Fitting a nanobody to an Smr domain-containing protein

The surface this nanobody covers is a stretch of beta strands bordered by loops, on an Smr domain-containing protein from a Rhodothermaceae bacterium. The strands carry a hydrophobic patch, while the loops supply an aspartate and several arginines.

Target sequence: MMNPRLTDDGIRPELDLHGCTVNEALKLARQLIIESVRRGRDSVRLIHGKSTSTPGNRTIKSALTELIDSSELALHVSGAFKSEGHMIIALRRRGNRHIPGRMTLRNISHS

Starting nanobody: QVQLQESGGGLVQPGGSLRLSCAASGTDYRLFFMGWYRQAPGKERELVASINNVEKTNYAESVEGRFTISRDNVKNTLYLQMNSLKPEDTAMYYCRDYVNGSWGQGTQVTVSS

The predicted pose of the binder on its target:
Amino acid sequence: MMNPRLTDDGIRPELDLHGCTVNEALKLARQLIIESVRRGRDSVRLIHGKSTSTPGNRTIKSALTELIDSSELALHVSGAFKSEGHMIIALRRRGNRHIPGRMTLRNISHS
Amino acid sequence: QVQLQESGGGLVQPGGSLRLSCAASGTDYRLFFMGWYRQAPGKERELVASINNVEKTNYAESVEGRFTISRDNVKNTLYLQMNSLKPEDTAMYYCRDYVNGSWGQGTQVTVSS
């Protein structure tokens, strides 16, 4: 299975970040959240795998937690559910119309 | 399988109050991350309020201070207390389970003089 992977059913996109560096994971998560808000989606799922007991290293999970709670994304995020291997992020639609079409890794990286 | 059923809607005068309920049915189910949405005719469905598994809440600006989301984990029921209702609050109200991806069927709230 090739990672990272974005699977989108047209309603709630799911981004699998296994195998990403922390910086790659943050970039992709940021892009997905912003594009999902623009398209009027109500939530996204981020799959990051379990936090390990490896001391001293920043994990994808811990970095995403900081990003999701940051002021940078406060306009876009209305809430979050954080579990061992994934997060579900509720989005501030702010009246945006639902834009149909599936998101892909390629089309969330273009303006 | 989890089913969500909203209730408590109705016709009310401006300034009135209603309490919506969303009952979850199914075995071994928890209401970890829930929201209330509403959809008026001709408009997009919008988030009204949400509550996560650590009781952190969020509200749409249009309802802040008037609506309160809460949850009863013993009854597996989500609530929306709606006070100081305005005609603009008229909509079909839906319960959302973000973890399972489920929607309820909706309950109508109509605010008119």
């Amino acid at each position: 299975m090739m990672n990272p992977r974005l699977t989108d059913d047209g309603i709630r996109p799911e981004l699998d970040l296994h195998g990403c560096t922390v910086n790659e994971a943050l970039k992709l998560a940021r892009q997905l959240i912003i594009e999902s808000v623009r398209r009027g989606r109500d939530s996204v799922r981020l799959i990051h795998g379990k936090s390990t007991s490896t001391p001293g290293n920043r994990t994808i999970k811990s970095a995403l937690t900081e990003l999701i709670d940051s002021s940078e994304l406060a306009l876009h995020v209305s809430g979050a559910f954080k579990s061992e291997g994934h997060m579900i992020i509720a989005l501030r639609r702010r009246g945006n119309r639902h834009i149909p079409g599936r998101m892909t890794l390629r089309n969330i990286s273009h303006s | 399988q989890v089913q969500l059923q909203e209730s408590g809607g109705g016709l009310v005068q401006p300034g009135g109050s209603l309490r919506l309920s969303c009952a979850a049915s199914g075995t071994d189910y928890r209401l970890f991350f829930m929201g209330w949405y509403r959809q008026a005719p001709g408009k997009e469905r919008e988030l009204v309020a949400s509550i996560n598994n650590v009781e952190k809440t969020n509200y749409a600006e249009s309802v802040e201070g008037r609506f309160t989301i809460s949850r009863d984990n013993v009854k597996n029921t989500l609530y929306l207390q709606m006070n100081s209702l305005k005609p603009e609050d008229t909509a079909m109200y839906y319960c959302r389970d973000y973890v399972n991806g489920s929607w309820g069927q909706g309950t109508q709230v109509t605010v008119s003089s």

Residues are numbered sequentially along each chain, without an antibody numbering scheme. At the start, the binder's three CDR loops gather around target F81, and its framework reaches target D42, R93 and R97. All structures and outcomes here are computed predictions, with no experiment to confirm them. Each candidate is built on the baseline, the best design so far, and compared with it.

Problem: Binder N58, in CDR2, rests against target S78 and hydrogen-bonds to target R92. What does the replacement N58->S do?

Solution: The modelled interface improves, and this becomes the baseline. Serine still touches target S78 but trades the R92 bond for one to the S78 backbone, which its shorter reach may suit.

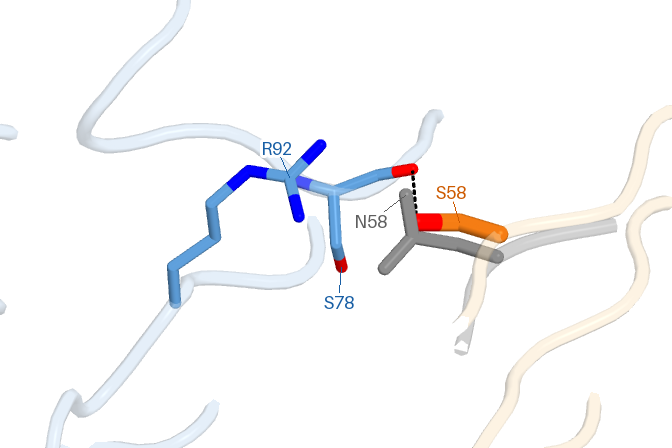
N58->S beside target S78 and R92, with the old side chain gray, the new one orange and target residues blue. The close-ups each come from a single predicted structure, whose polar contacts are dashed; the description keeps to bonds found in a majority of the models.

Problem: Next door, binder Y59 only grazes target R92. Does Y59->L matter?

Solution: Predicted affinity is essentially unchanged, so the baseline stays. Leucine makes the same glancing contact, suggesting a peripheral position.

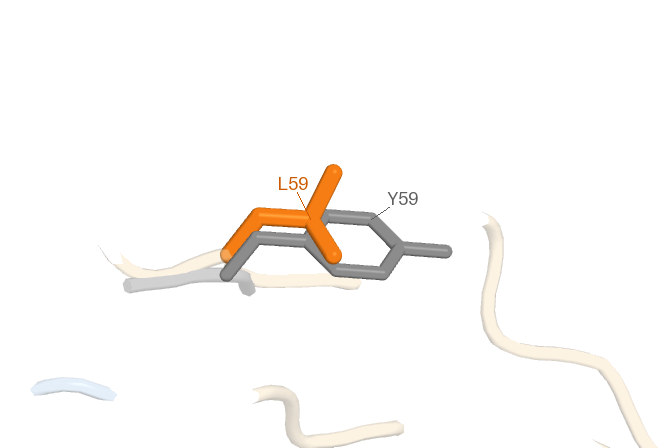
Y59->L, with no target residue near enough to draw.

Problem: Binder N53 leans on target F81, while Y98 in CDR3 touches target S43 and A90 and bonds through its backbone to target R12. How do N53->F and Y98->F fare together?

Solution: The modelled interface deteriorates sharply, and both are dropped. The binder can no longer be placed reliably, so no contacts reveal which replacement is responsible.

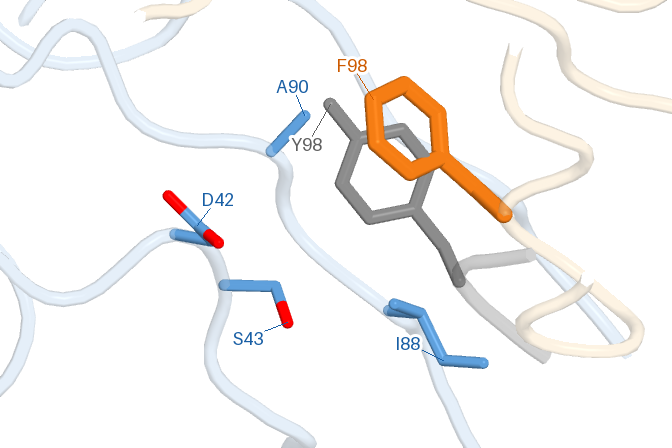
Y98->F with target D42, S43, I88 and A90.

Problem: Binder G101, in CDR3, has no lasting contact with the target. What follows from G101->L?

Solution: Predicted affinity increases greatly, and leucine is kept. It lies against target R12, while binder E44 gains contact with target G95 and N96. Arginine has a hydrocarbon stem, which probably offers leucine a surface that glycine cannot reach.

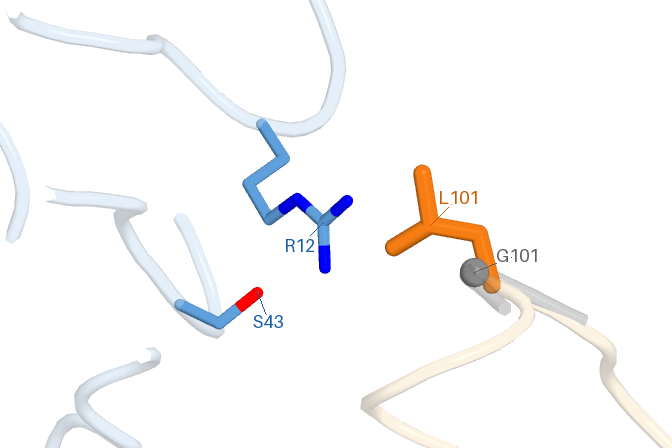
G101->L with target R12 and S43.

Problem: Binder N52, in CDR2, hydrogen-bonds to the backbone of target A80. What happens with N52->V?

Solution: Predicted affinity decreases, so asparagine stays. Valine touches target A80 and F81, but that apparently fails to repay the lost hydrogen bond.

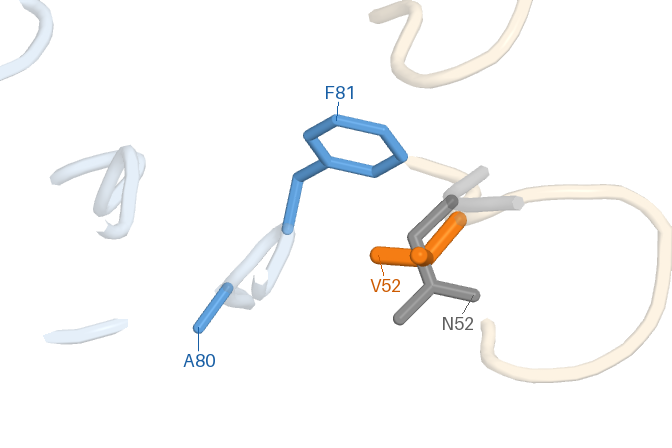
N52->V with target A80 and F81.

Problem: Binder F33, in CDR1, covers target G79, A80, F81, I88 and A90, and binder Y59 brushes target R92. What about F33->L with Y59->V?

Solution: The modelled interface improves, and both join the baseline. Each keeps its predecessor's contacts, but others shift. Binder S50 takes over from S58 in bonding to the target S78 backbone, and binder V99 gains a backbone bond to target R12. A subtle reseating may explain the gain, though neither replacement can be credited alone.

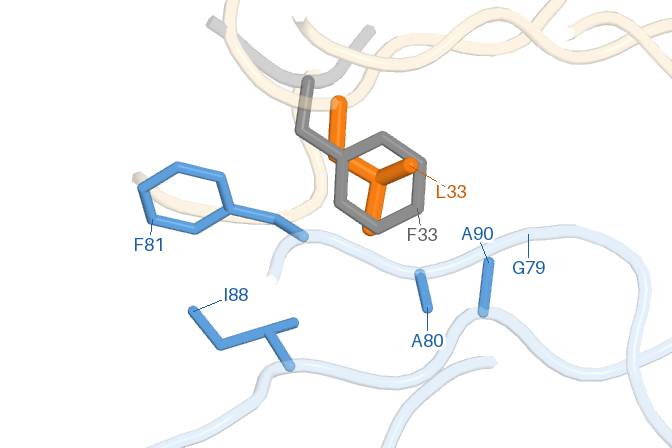
F33->L with target G79, A80, F81, I88 and A90.

Problem: Binder L33 covers that same patch, and binder Y98 now touches target D42 and A90 while bonding to R12. What comes of the reversal L33->F plus Y98->F?

Solution: Predicted affinity holds about level, leaving the baseline in place. F33 covers the patch and F98 keeps the backbone bond, although binder R96 loses its salt bridge to target D42. The tyrosine hydroxyl seems dispensable here, which casts suspicion on N53->F in the earlier pair.

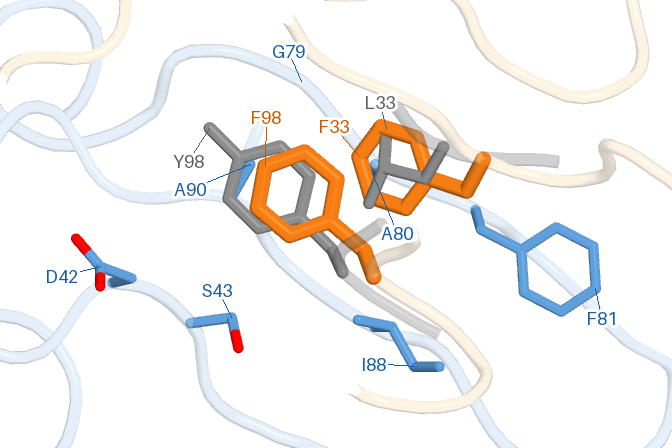
L33->F and Y98->F with target D42, S43, F81, I88 and A90.

Problem: Binder S58 touches target S78 and now bonds to R92, while binder R96 forms a salt bridge with target D42. What do S58->R and R96->S do?

Solution: Predicted affinity decreases steeply, and neither is kept. No dependable binding arrangement emerges. Placing a positive charge near target R92 could hurt, as could removing the one beside D42.

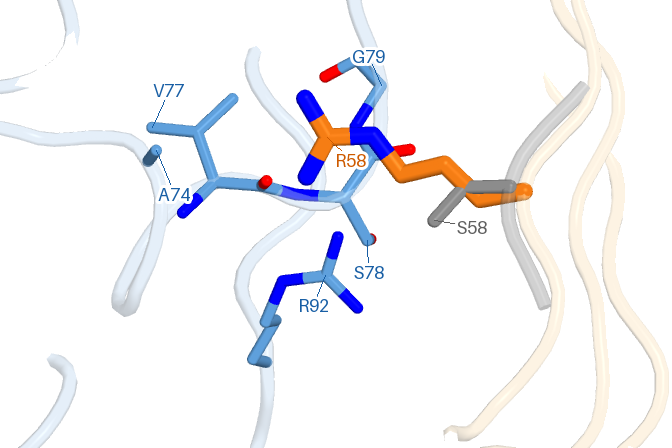
S58->R laid onto the baseline's pose, with target A74, V77, S78, G79 and R92.

Problem: Binder F32, in CDR1, sits against target F81, and binder R96 pairs with target D42. How does a candidate with F32->L and R96->K compare?

Solution: The modelled interface improves, giving a new baseline. Leucine still meets target F81, and lysine keeps the salt bridge while nestling against D42. Binder Y37 and S50 gain hydrogen bonds to target D42 and S78, respectively. Smaller side chains of similar character may let their neighbours settle, but the two effects cannot be separated.

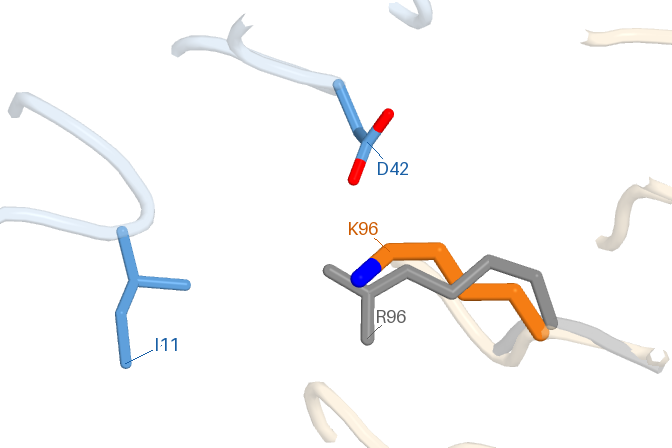
R96->K with target I11 and D42.

Problem: Binder N52 bonds to the target A80 backbone, and binder Y98 contacts target R12, D42, S43 and A90. What is the effect of N52->L with Y98->L?

Solution: The modelled interface deteriorates severely, and the baseline stands. The binder's placement becomes uncertain. Leucine offers neither asparagine's polar amide nor tyrosine's flat ring, and either loss might matter.

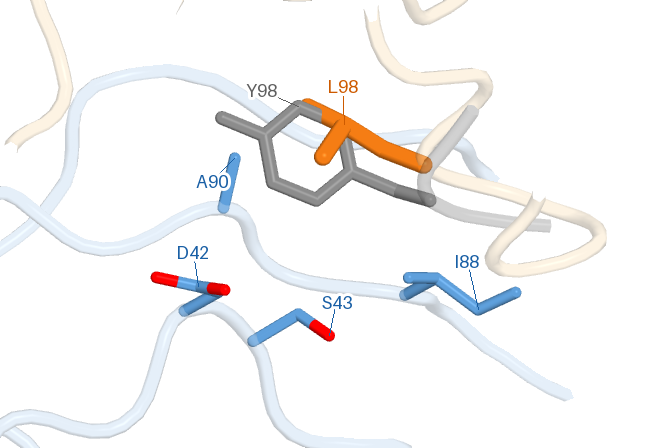
Y98->L with target D42, S43, I88 and A90.

Problem: Binder N52 and N53 meet the target's A80 backbone and F81, respectively. Where do N52->D and N53->I lead?

Solution: Predicted affinity decreases sharply, so both asparagines remain. D52 only skims target A80, and I53 has no consistent contact. Aspartate resembles asparagine in shape but lacks its hydrogen-bond donor, a plausible part of the loss.

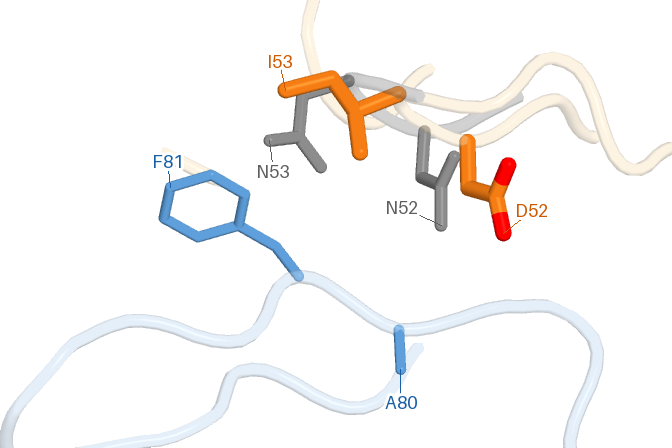
N52->D and N53->I with target A80 and F81.

Problem: Binder L32 touches target F81, while binder Y98 lies over target D42, S43 and A90 and bonds to R12. What results from L32->M and Y98->E?

Solution: The modelled interface deteriorates greatly, and the pair is discarded. Methionine still reaches target F81, but glutamate retains only the backbone bond, and binder Y37 loses its bond to target D42. Swapping a ring for a negative charge beside that aspartate is the likelier cause.

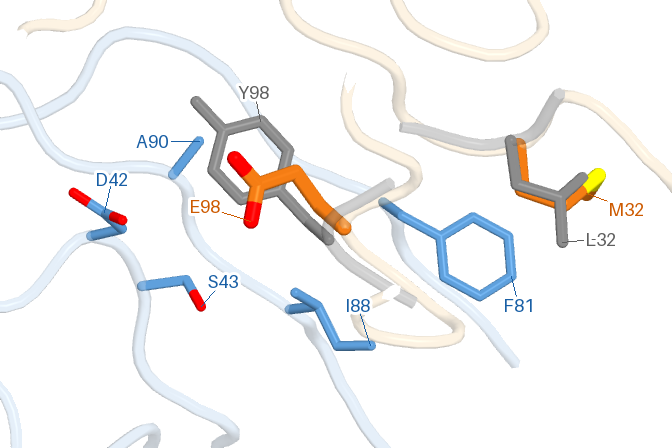
Y98->E and L32->M with target D42, S43, F81, I88 and A90.

Problem: Binder S58 touches target S78 and bonds to R92, and binder L101 rests on target I11 and R12. How do S58->A and L101->G play out?

Solution: Predicted affinity decreases, and the baseline is retained. Alanine stays against target S78 without the R92 bond, and glycine loses hold of I11 and R12. This fits leucine's earlier benefit, although the missing hydroxyl may also count.

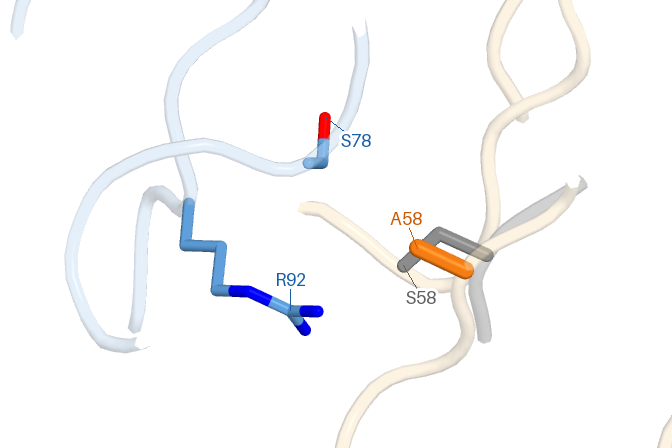
S58->A with target S78 and R92.

Problem: Binder L33 sits among target A80, F81, I88 and A90. What does L33->Q bring?

Solution: Predicted affinity decreases heavily, so leucine stays. The binder finds no convincing position. Phenylalanine and leucine both fit here, suggesting that this hydrophobic patch makes a poor home for a polar amide.

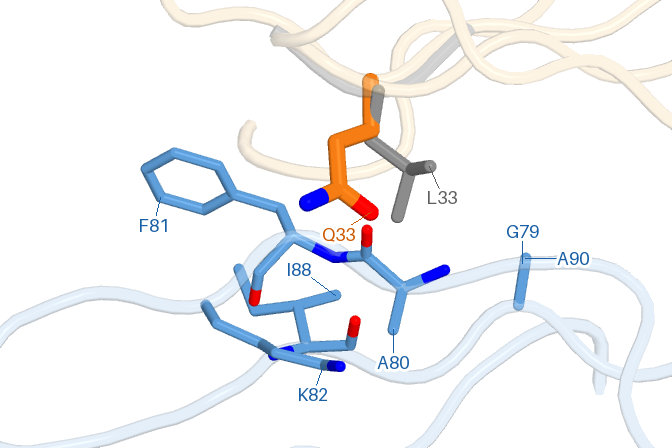
L33->Q laid onto the baseline's pose, with target A80, F81, I88 and A90.

Problem: Binder N52 holds the target A80 backbone, and binder Y98 meets target R12, D42, S43 and A90. What about N52->E with Y98->H?

Solution: The modelled interface deteriorates drastically, and neither is adopted. The complex is too uncertain to read contacts from. Glutamate lacks asparagine's donor and histidine is a smaller, more polar ring than tyrosine, so both could contribute.

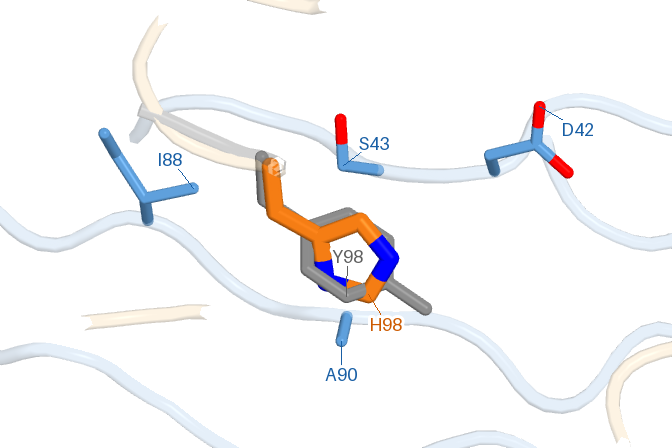
Y98->H laid onto the baseline's pose, with target D42, S43, I88 and A90.

Problem: With binder N52 still bonded to the target A80 backbone, what does N52->Y do alone?

Solution: Predicted affinity decreases, and tyrosine is set aside. It lies against target S78 and G79 without the A80 bond, and binder N53 loses contact with target F81. As with valine, added surface contact seems a poor substitute for that bond.

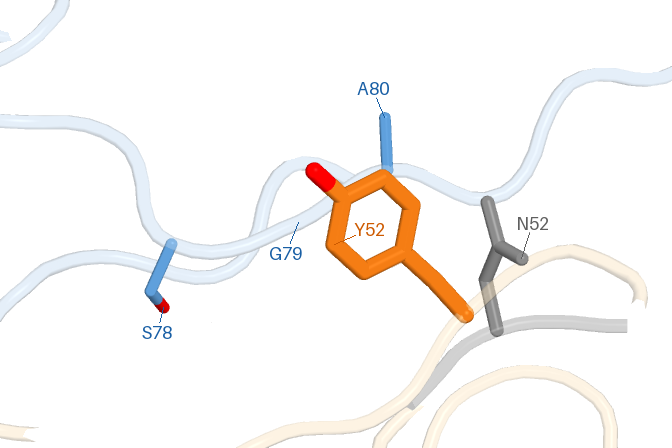
N52->Y with target S78, G79 and A80.

Problem: Binder L101 contacts target I11 and R12. Does L101->I change things?

Solution: The modelled interface is about as good, and the baseline keeps leucine. Isoleucine touches only target R12, suggesting that this is the contact that matters.

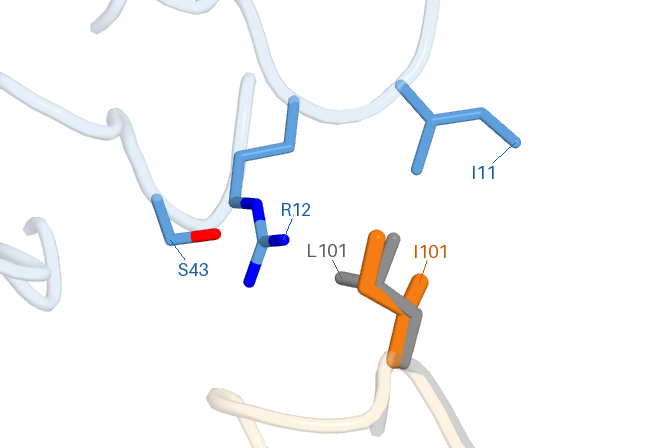
L101->I with target I11, R12 and S43.

The best design carries F32->L, F33->L, N58->S, Y59->V, R96->K and G101->L. Its interface is modelled with confidence, and its predicted affinity is far above the starting nanobody's.

Final sequence: QVQLQESGGGLVQPGGSLRLSCAASGTDYRLLLMGWYRQAPGKERELVASINNVEKTSVAESVEGRFTISRDNVKNTLYLQMNSLKPEDTAMYYCKDYVNLSWGQGTQVTVSS

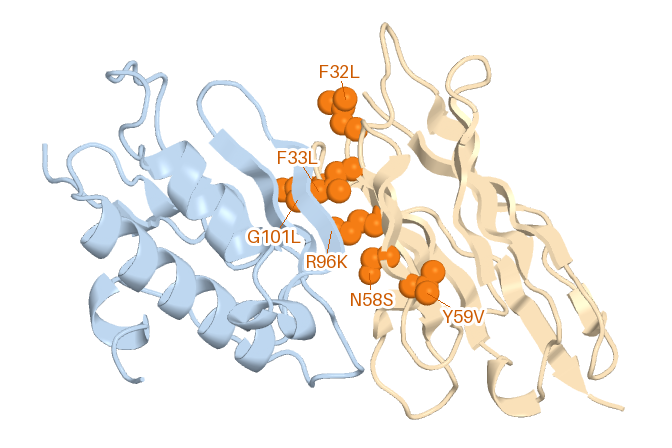
The final complex, with the target pale blue, the binder pale orange and the changed side chains as orange spheres.

Against this target, the predictions favor hydrophobic side chains at binder positions 32 and 33, over the patch around target F81, and leucine or isoleucine at 101, against target R12. They favor asparagine at 52 for the target A80 backbone, serine at 58 near target S78 and R92, and a positive charge at 96 facing target D42. Position 98 suits tyrosine or phenylalanine, while 59 appears permissive. Framework residues 44 to 47, never varied, hold the target loop from R93 to R97.

The clearest things to avoid in these models are replacing binder N52, putting polar glutamine at 33 and leaving glycine at 101. Bulky hydrophobic residues at 53, arginine at 58 and an acid at 98 also look unfavorable, though that evidence comes only from paired replacements.